Biochemist: The target is a DUF1330 domain-containing protein from Alphaproteobacteria.

Target sequence: MKNAVEPNEAQMQGFMELGDAPVSMLNLLKFRKTAAYPDGRDADISGKEAYFRYAIPMTKLVMDAGGTLDFSGDALPLLIGELDEAWDMVAIMTYPSPKTLAEISLTPEFQEIAVHRKAGLEGQLLIPCRMPSA

Starting minibinder: MMLEMLKKAYDEAKEIVEEVKEEKGLDDLSPEIVRSSANLLASVLADLMEKNGDPEISEKIEEKLYELAAEMLKTKKEPSLSEIKKKLIEALNQ

Structure prediction before any mutation:
Amino acid sequence: MKNAVEPNEAQMQGFMELGDAPVSMLNLLKFRKTAAYPDGRDADISGKEAYFRYAIPMTKLVMDAGGTLDFSGDALPLLIGELDEAWDMVAIMTYPSPKTLAEISLTPEFQEIAVHRKAGLEGQLLIPCRMPSA
Amino acid sequence: MMLEMLKKAYDEAKEIVEEVKEEKGLDDLSPEIVRSSANLLASVLADLMEKNGDPEISEKIEEKLYELAAEMLKTKKEPSLSEIKKKLIEALNQ
């Protein structure tokens, strides 16, 4: 498994082709040990603290757009399996559609907080999920 | 639980920012400055609520948060999180 910070082009295209239905986004998050802002500020705070300067206002943006925060918690040691690197935190956010997340990412509000995500996040997996049909 | 705490922190942060705007007569602020001030205060409040189990914020802490909001809105600059944490620790140790 290999964490990343950004989707590649094929992943983004596939996400946008999922269609207009609710999607639950499983975030598996690895934080930097210390914050890494481009201008060097806040070098004495943890990556998790920096990431939460993004996560808190991002949660508000998601809720305002009709989404929900379904789960947020620390990732405990694996019960089954092996990983080269463990994640620090798990979060699940549900969006009314993949388009909703894309539209949020284009807002000025999101652009203002995106620097905190980059400063705090070492890498992640982001897995779109859906409820099975009845 | 965490979602309720984040909503409460954000709502209280917005209330503080609006009270400062009214009391200090700061009526020509860009939406960006108001929004960034509220976001920073919400982050600080959420951290405090987590550590204290969501009860009362002391009068000293609330006074310091008002001063912080006033400074951010007047200067139109965001202080570092390190500086804010230091000021809050100092206020708690009075």
């Amino acid at each position: 498994m290999k964490n990343a910070v950004e989707p590649n082009e094929a992943q983004m295209q596939g996400f946008m082709e999922l269609g207009d239905a609710p999607v639950s986004m499983l975030n598996l998050l690895k934080f930097r040990k210390t914050a890494a802002y481009p201008d060097g500020r806040d070098a004495d705070i943890s990556g998790k603290e920096a990431y939460f300067r993004y996560a808190i206002p991002m949660t508000k943006l998601v809720m305002d757009a009709g989404g929900t925060l379904d789960f947020s918690g620390d990732a405990l040691p694996l019960l089954i399996g092996e990983l080269d690197e463990a994640w620090d935190m798990v979060a699940i956010m549900t969006y009314p559609s993949p388009k909703t997340l894309a539209e949020i990412s284009l807002t000025p509000e999101f652009q203002e907080i995106a620097v905190h995500r980059k400063a705090g996040l070492e890498g992640q997996l982001l897995i779109p999920c859906r409820m099975p049909s009845a | 639980m965490m979602l309720e705490m984040l909503k409460k922190a954000y709502d209280e942060a917005k209330e503080i920012v609006e009270e400062v705007k009214e009391e200090k007569g700061l009526d020509d602020l860009s939406p960006e400055i108001v929004r960034s001030s509220a976001n920073l205060l919400a982050s600080v409040l959420a951290d405090l609520m987590e550590k204290n189990g969501d009860p009362e914020i002391s009068e000293k802490i609330e006074e310091k948060l008002y001063e912080l909001a006033a400074e951010m809105l007047k200067t139109k600059k965001e202080p570092s999180l390190s500086e804010i944490k230091k000021k809050l620790i100092e206020a708690l140790n009075q």

Structural biologist: The structures and the effect of every mutation are computed predictions, not measurements.

Biochemist: Does S80D in the binder improve recognition of the target?

Structural biologist: No, predicted recognition worsens. S80 sits in a loop, just brushing the target's D42. With aspartate there, the binder cannot be placed reliably, perhaps because the two carboxylates repel.

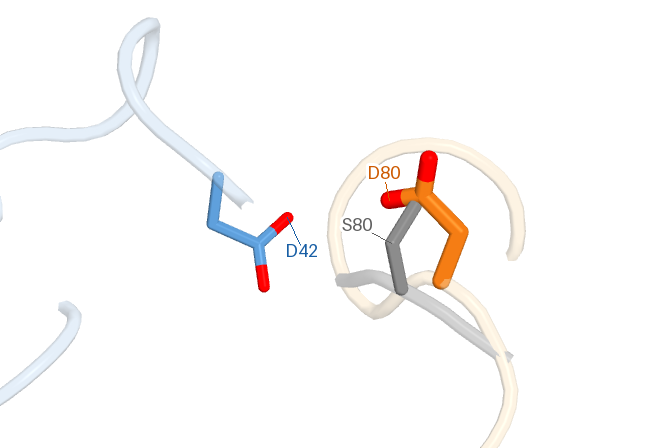
S80D overlaid on the earlier pose, with the old side chain in gray, the new one in orange and target D42 in blue. Only one of the repeated predictions is pictured each time, with dashes for its possible hydrogen bonds; the discussion ignores those that don't recur across predictions.

Biochemist: Is E32N something I'd regret ordering, binding-wise?

Structural biologist: Probably; modelled binding gets worse. E32, on helix 2, rests against the target's E112. Removing that like charge sounds helpful, yet the shorter asparagine leaves the binding mode uncertain. The glutamate's packing may outweigh the repulsion.

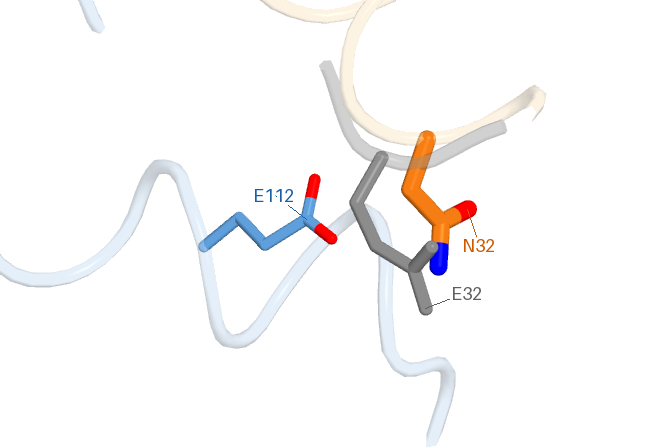
E32N overlaid on the earlier pose, with target E112.

Biochemist: Any binding benefit from S43F?

Structural biologist: None. It's a predicted liability. S43, on helix 2, lightly touches target F52, R53 and I56, and phenylalanine yields no dependable complex. I suspect there is too little room for a ring.

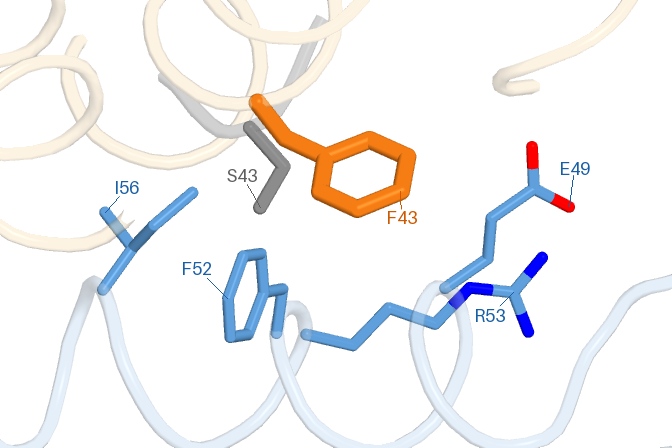
S43F with target E49, F52, R53 and I56.

Biochemist: Is the A46F variant an improvement over the best design so far?

Structural biologist: Yes, a predicted improvement. A46, also on helix 2, scarcely reaches target I56, whereas phenylalanine packs against it, probably burying more hydrophobic surface. Elsewhere, binder L6 gains contact with target M63, and binder E78 loses its salt bridge to target R41. A46F is carried forward.

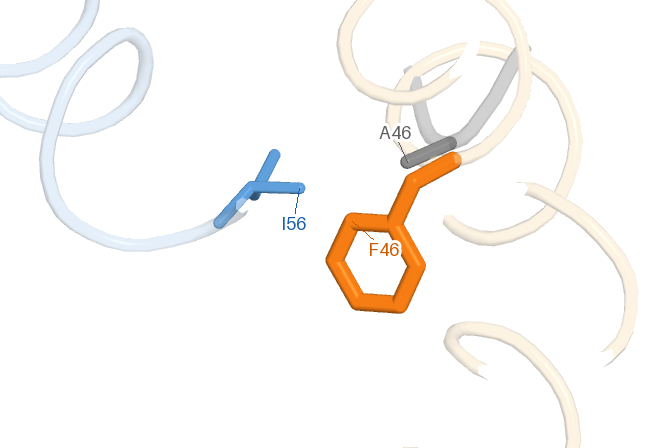
A46F with target I56.

Biochemist: Does S82E favour or disfavour binding?

Structural biologist: It strongly disfavours predicted binding. S82, on helix 4, hydrogen-bonds to D42 and D44 in a target loop, including a backbone bond to D42. The variant has no trustworthy placement. Glutamate likely brings both excess length and negative charge to an acidic spot that suits a small hydroxyl.

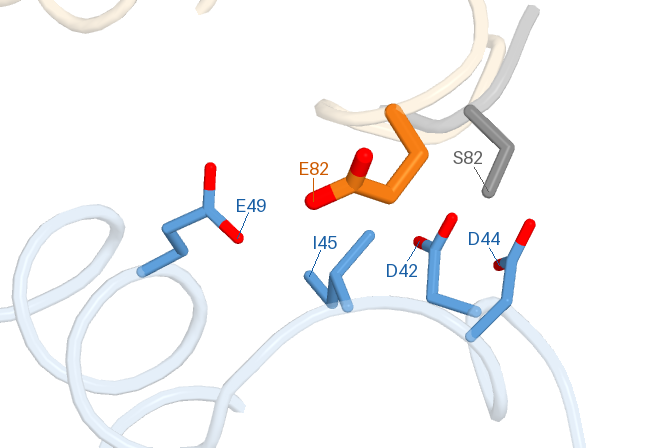
S82E overlaid on the earlier pose, with target D42, D44, I45 and E49.

Biochemist: Does L6I confer better recognition?

Structural biologist: Yes, predicted recognition improves greatly. On helix 1, L6 lies against target T59 and M63, while isoleucine lies against I56 and T59. Binder F46 also gains contact with target F52. The side chain is the same size but branches nearer the backbone, which may seat it better on this target helix. L6I stays, alongside A46F.

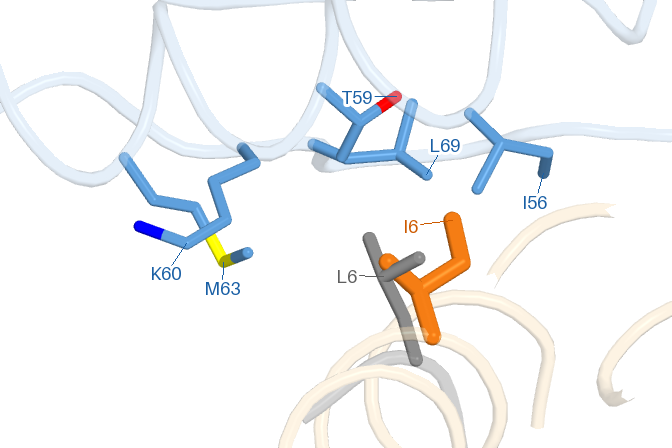
L6I with target I56, T59, K60, M63 and L69.

Biochemist: Would I regret ordering I6K?

Structural biologist: Probably; binding is expected to get much worse. Isoleucine's packing on target I56 and T59 gives way to glancing contacts, and binder M2 and L81 lose packing too. Some contacts appear elsewhere, including a salt bridge from binder E78 to target R41, but they apparently cannot offset a charge on this largely hydrophobic patch.

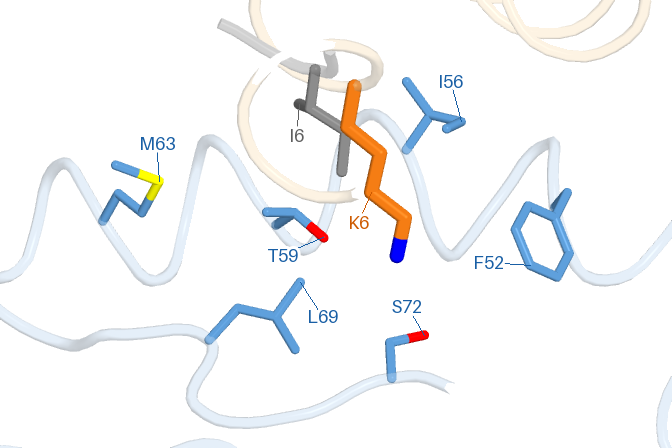
I6K with target F52, I56, T59, M63, L69 and S72.

Biochemist: Is there any binding benefit from N39I?

Structural biologist: None. It's a large liability in the prediction. N39, on helix 2, sits against target P57, and with isoleucine no clear arrangement emerges. A hydrophobic residue might seem a good partner for proline, but asparagine's shape or polarity may matter here.

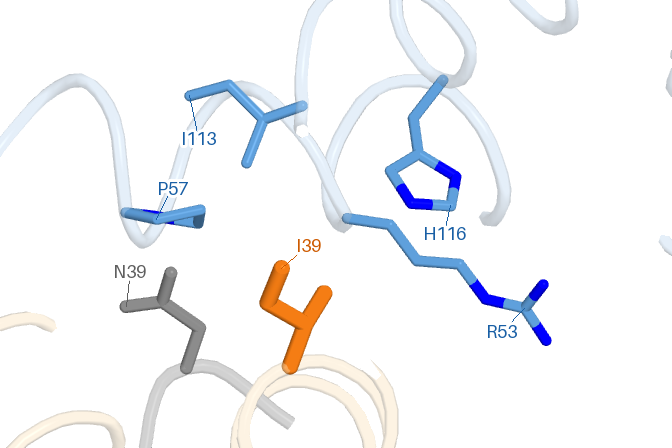
N39I with target R53, P57, I113 and H116.

Biochemist: Does the L3Y variant improve on the best design so far?

Structural biologist: No, it's a predicted step backward. Leucine and tyrosine both contact target M63 from helix 1, but the variant loses the contact between binder Y10 and target I56. The larger ring may shift how the helix lies.

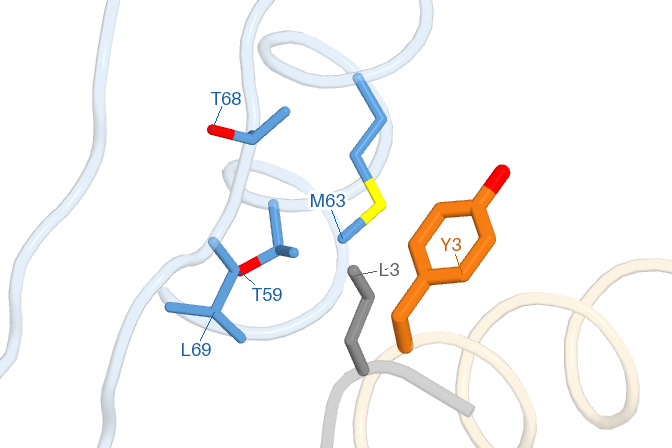
L3Y with target T59, M63, T68 and L69.

Biochemist: Tell me whether R35Y favours or disfavours binding.

Structural biologist: It disfavours binding, as modelled. R35, on helix 2, packs against target E109 and forms a salt bridge in the acidic E109 and E112 patch. Tyrosine touches both glutamates but cannot pair with their charge, which probably explains the loss.

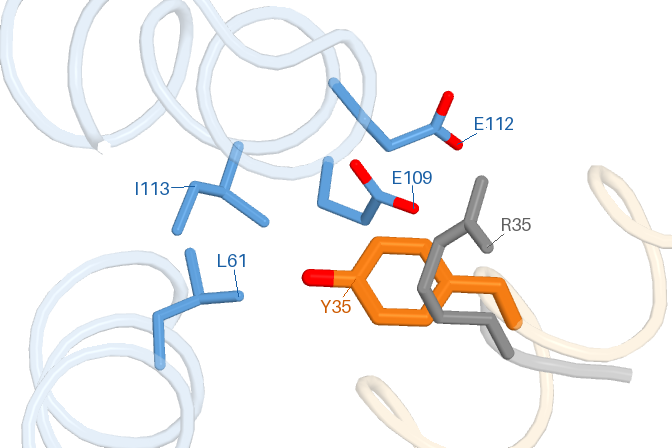
R35Y with target L61, E109, E112 and I113.

Biochemist: Does N39R improve recognition of the target?

Structural biologist: No, computed recognition worsens sharply. Arginine keeps the contact with target P57, reaches I113 and forms a salt bridge with E112, while binder Y10 loses target I56. Those contacts hardly explain so large a drop. Taken with N39I, it suggests that this position prefers a compact polar residue.

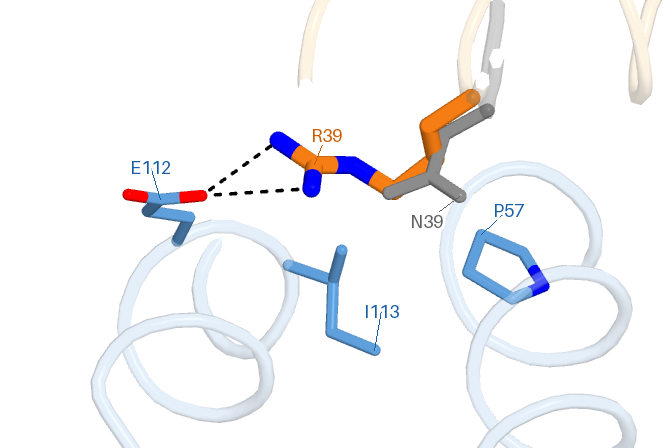
N39R with target P57, E112 and I113.

Biochemist: Binding-wise, would I regret ordering L81Y?

Structural biologist: No, it improves predicted binding. L81, on helix 4, packs against target D42, I45 and R53. Tyrosine keeps the backbone hydrogen bond to D42 and lies against I45, E49 and R53. A ring with a polar tip plausibly suits this mix of hydrophobic and charged side chains.

Nearby, binder K51 gains a salt bridge to target E49, though binder D47 brings a like charge close to it. Binder S82 loses its hydrogen bonds to target D42, and binder M2 its contact with target L69, so the gain may reflect a wider adjustment. L81Y is carried forward.

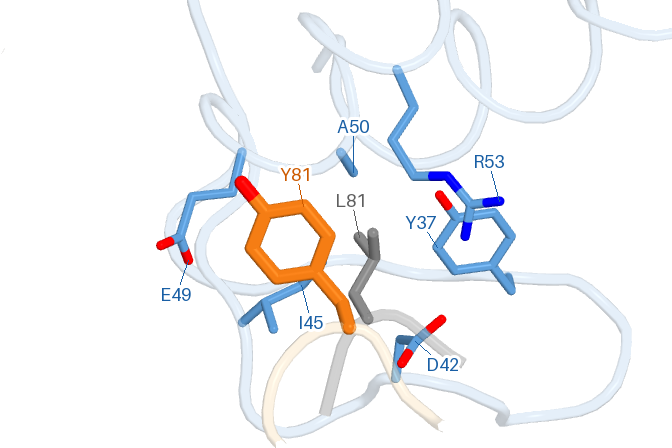
L81Y with target Y37, D42, I45, E49, A50 and R53.

Biochemist: Any benefit to binding from R35K?

Structural biologist: None; it's predicted to be a liability. Both residues rest against target E109, but arginine forms its salt bridge with E112 and lysine with E109. Positive charge alone seems insufficient, and arginine's reach or broad guanidinium group may count.

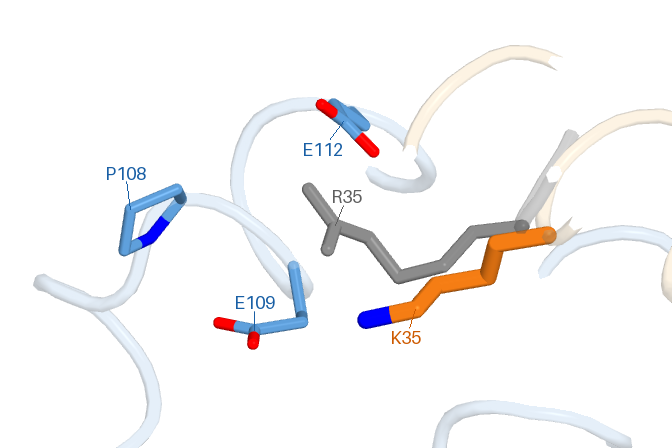
R35K with target P108, E109 and E112.

Biochemist: Is the A42V variant better than the best design so far?

Structural biologist: No, it's a step backward in the prediction. Binder A42, on helix 2, only grazes target I56, and valine does no more. Binder S80 and S82 gain hydrogen bonds to target D42, but binder Y10 and L40 come away from target I56 and R53, respectively. Valine's bulk or lower helix propensity may disturb the packing.

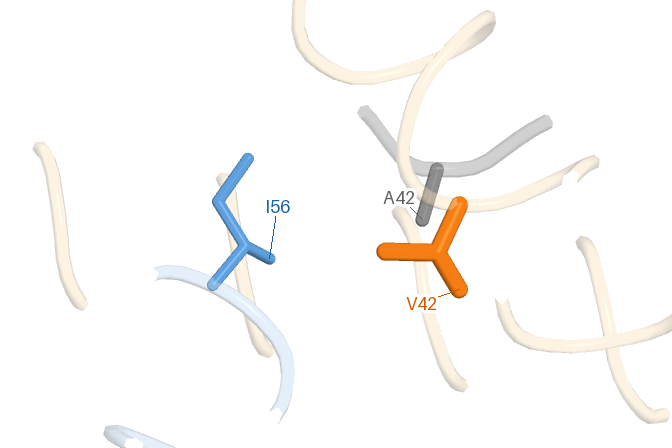
A42V with target I56.

Biochemist: Does S43Q favour or disfavour binding?

Structural biologist: It strongly disfavours modelled binding. In the best design so far, S43 sits against target R53. Glutamine leaves the complex poorly defined despite being polar, which points to size as the problem.

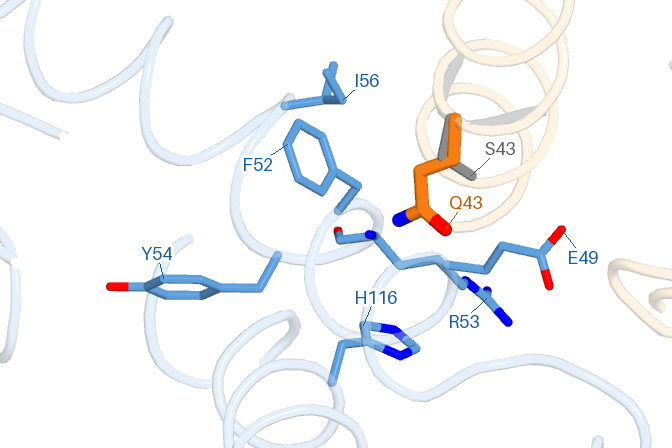
S43Q overlaid on the earlier pose, with target E49, F52, R53, Y54, I56 and H116.

Biochemist: Does S43M confer improved recognition?

Structural biologist: No, predicted recognition is far worse. Where serine fits against target R53, methionine gives no reliable binding mode. Aromatic, polar and flexible hydrophobic replacements all lose here, and all are larger than serine, so space is probably tight.

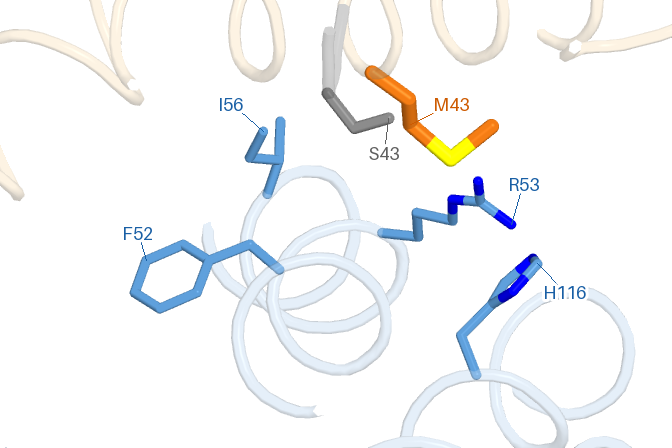
S43M with target F52, R53, I56 and H116.

Biochemist: Which design comes out best overall?

Structural biologist: The one carrying L6I/A46F/L81Y. It ranks far above the start for predicted binding, and its interface is modelled with confidence.

Final sequence: MMLEMIKKAYDEAKEIVEEVKEEKGLDDLSPEIVRSSANLLASVLFDLMEKNGDPEISEKIEEKLYELAAEMLKTKKEPSYSEIKKKLIEALNQ

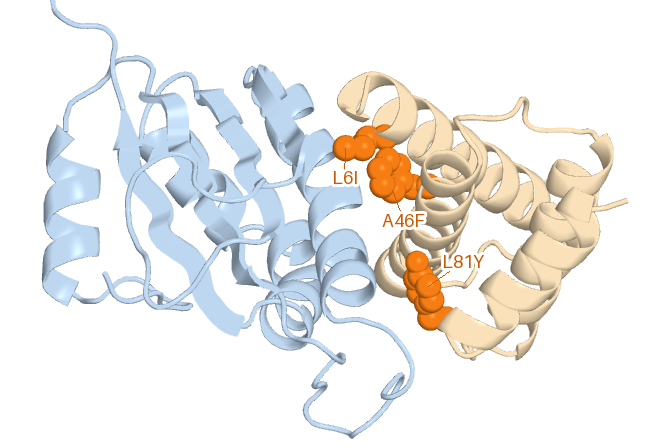
The whole final complex, with the target in pale blue, the binder in pale orange and the side chains that differ from the start as orange spheres.

Biochemist: So what does this target want from a binder?

Structural biologist: The predictions favour well-fitted hydrophobic side chains along the target helix bearing F52, I56, T59 and M63. On the binder, that means isoleucine at 6, phenylalanine at 46 and leucine rather than tyrosine at 3, with Y10 lying against target I56 and K60.

Around that patch, they favour polar and charged partners. Binder Y81 covers target I45, E49 and R53, and binder S82 hydrogen-bonds to target D44. Salt bridges join binder R35 to target E112, binder K51 and K85 to target E49, and binder E78 to target R53.

They also favour keeping binder A42 and S43 small, N39 compact and polar, and E32 in place despite its like-charged neighbour. They argue against lysine at binder position 6, acidic residues at 80 or 82 beside the target's aspartates, and trading R35 for lysine or tyrosine. Added contacts, even a salt bridge, do not by themselves bring better predicted binding.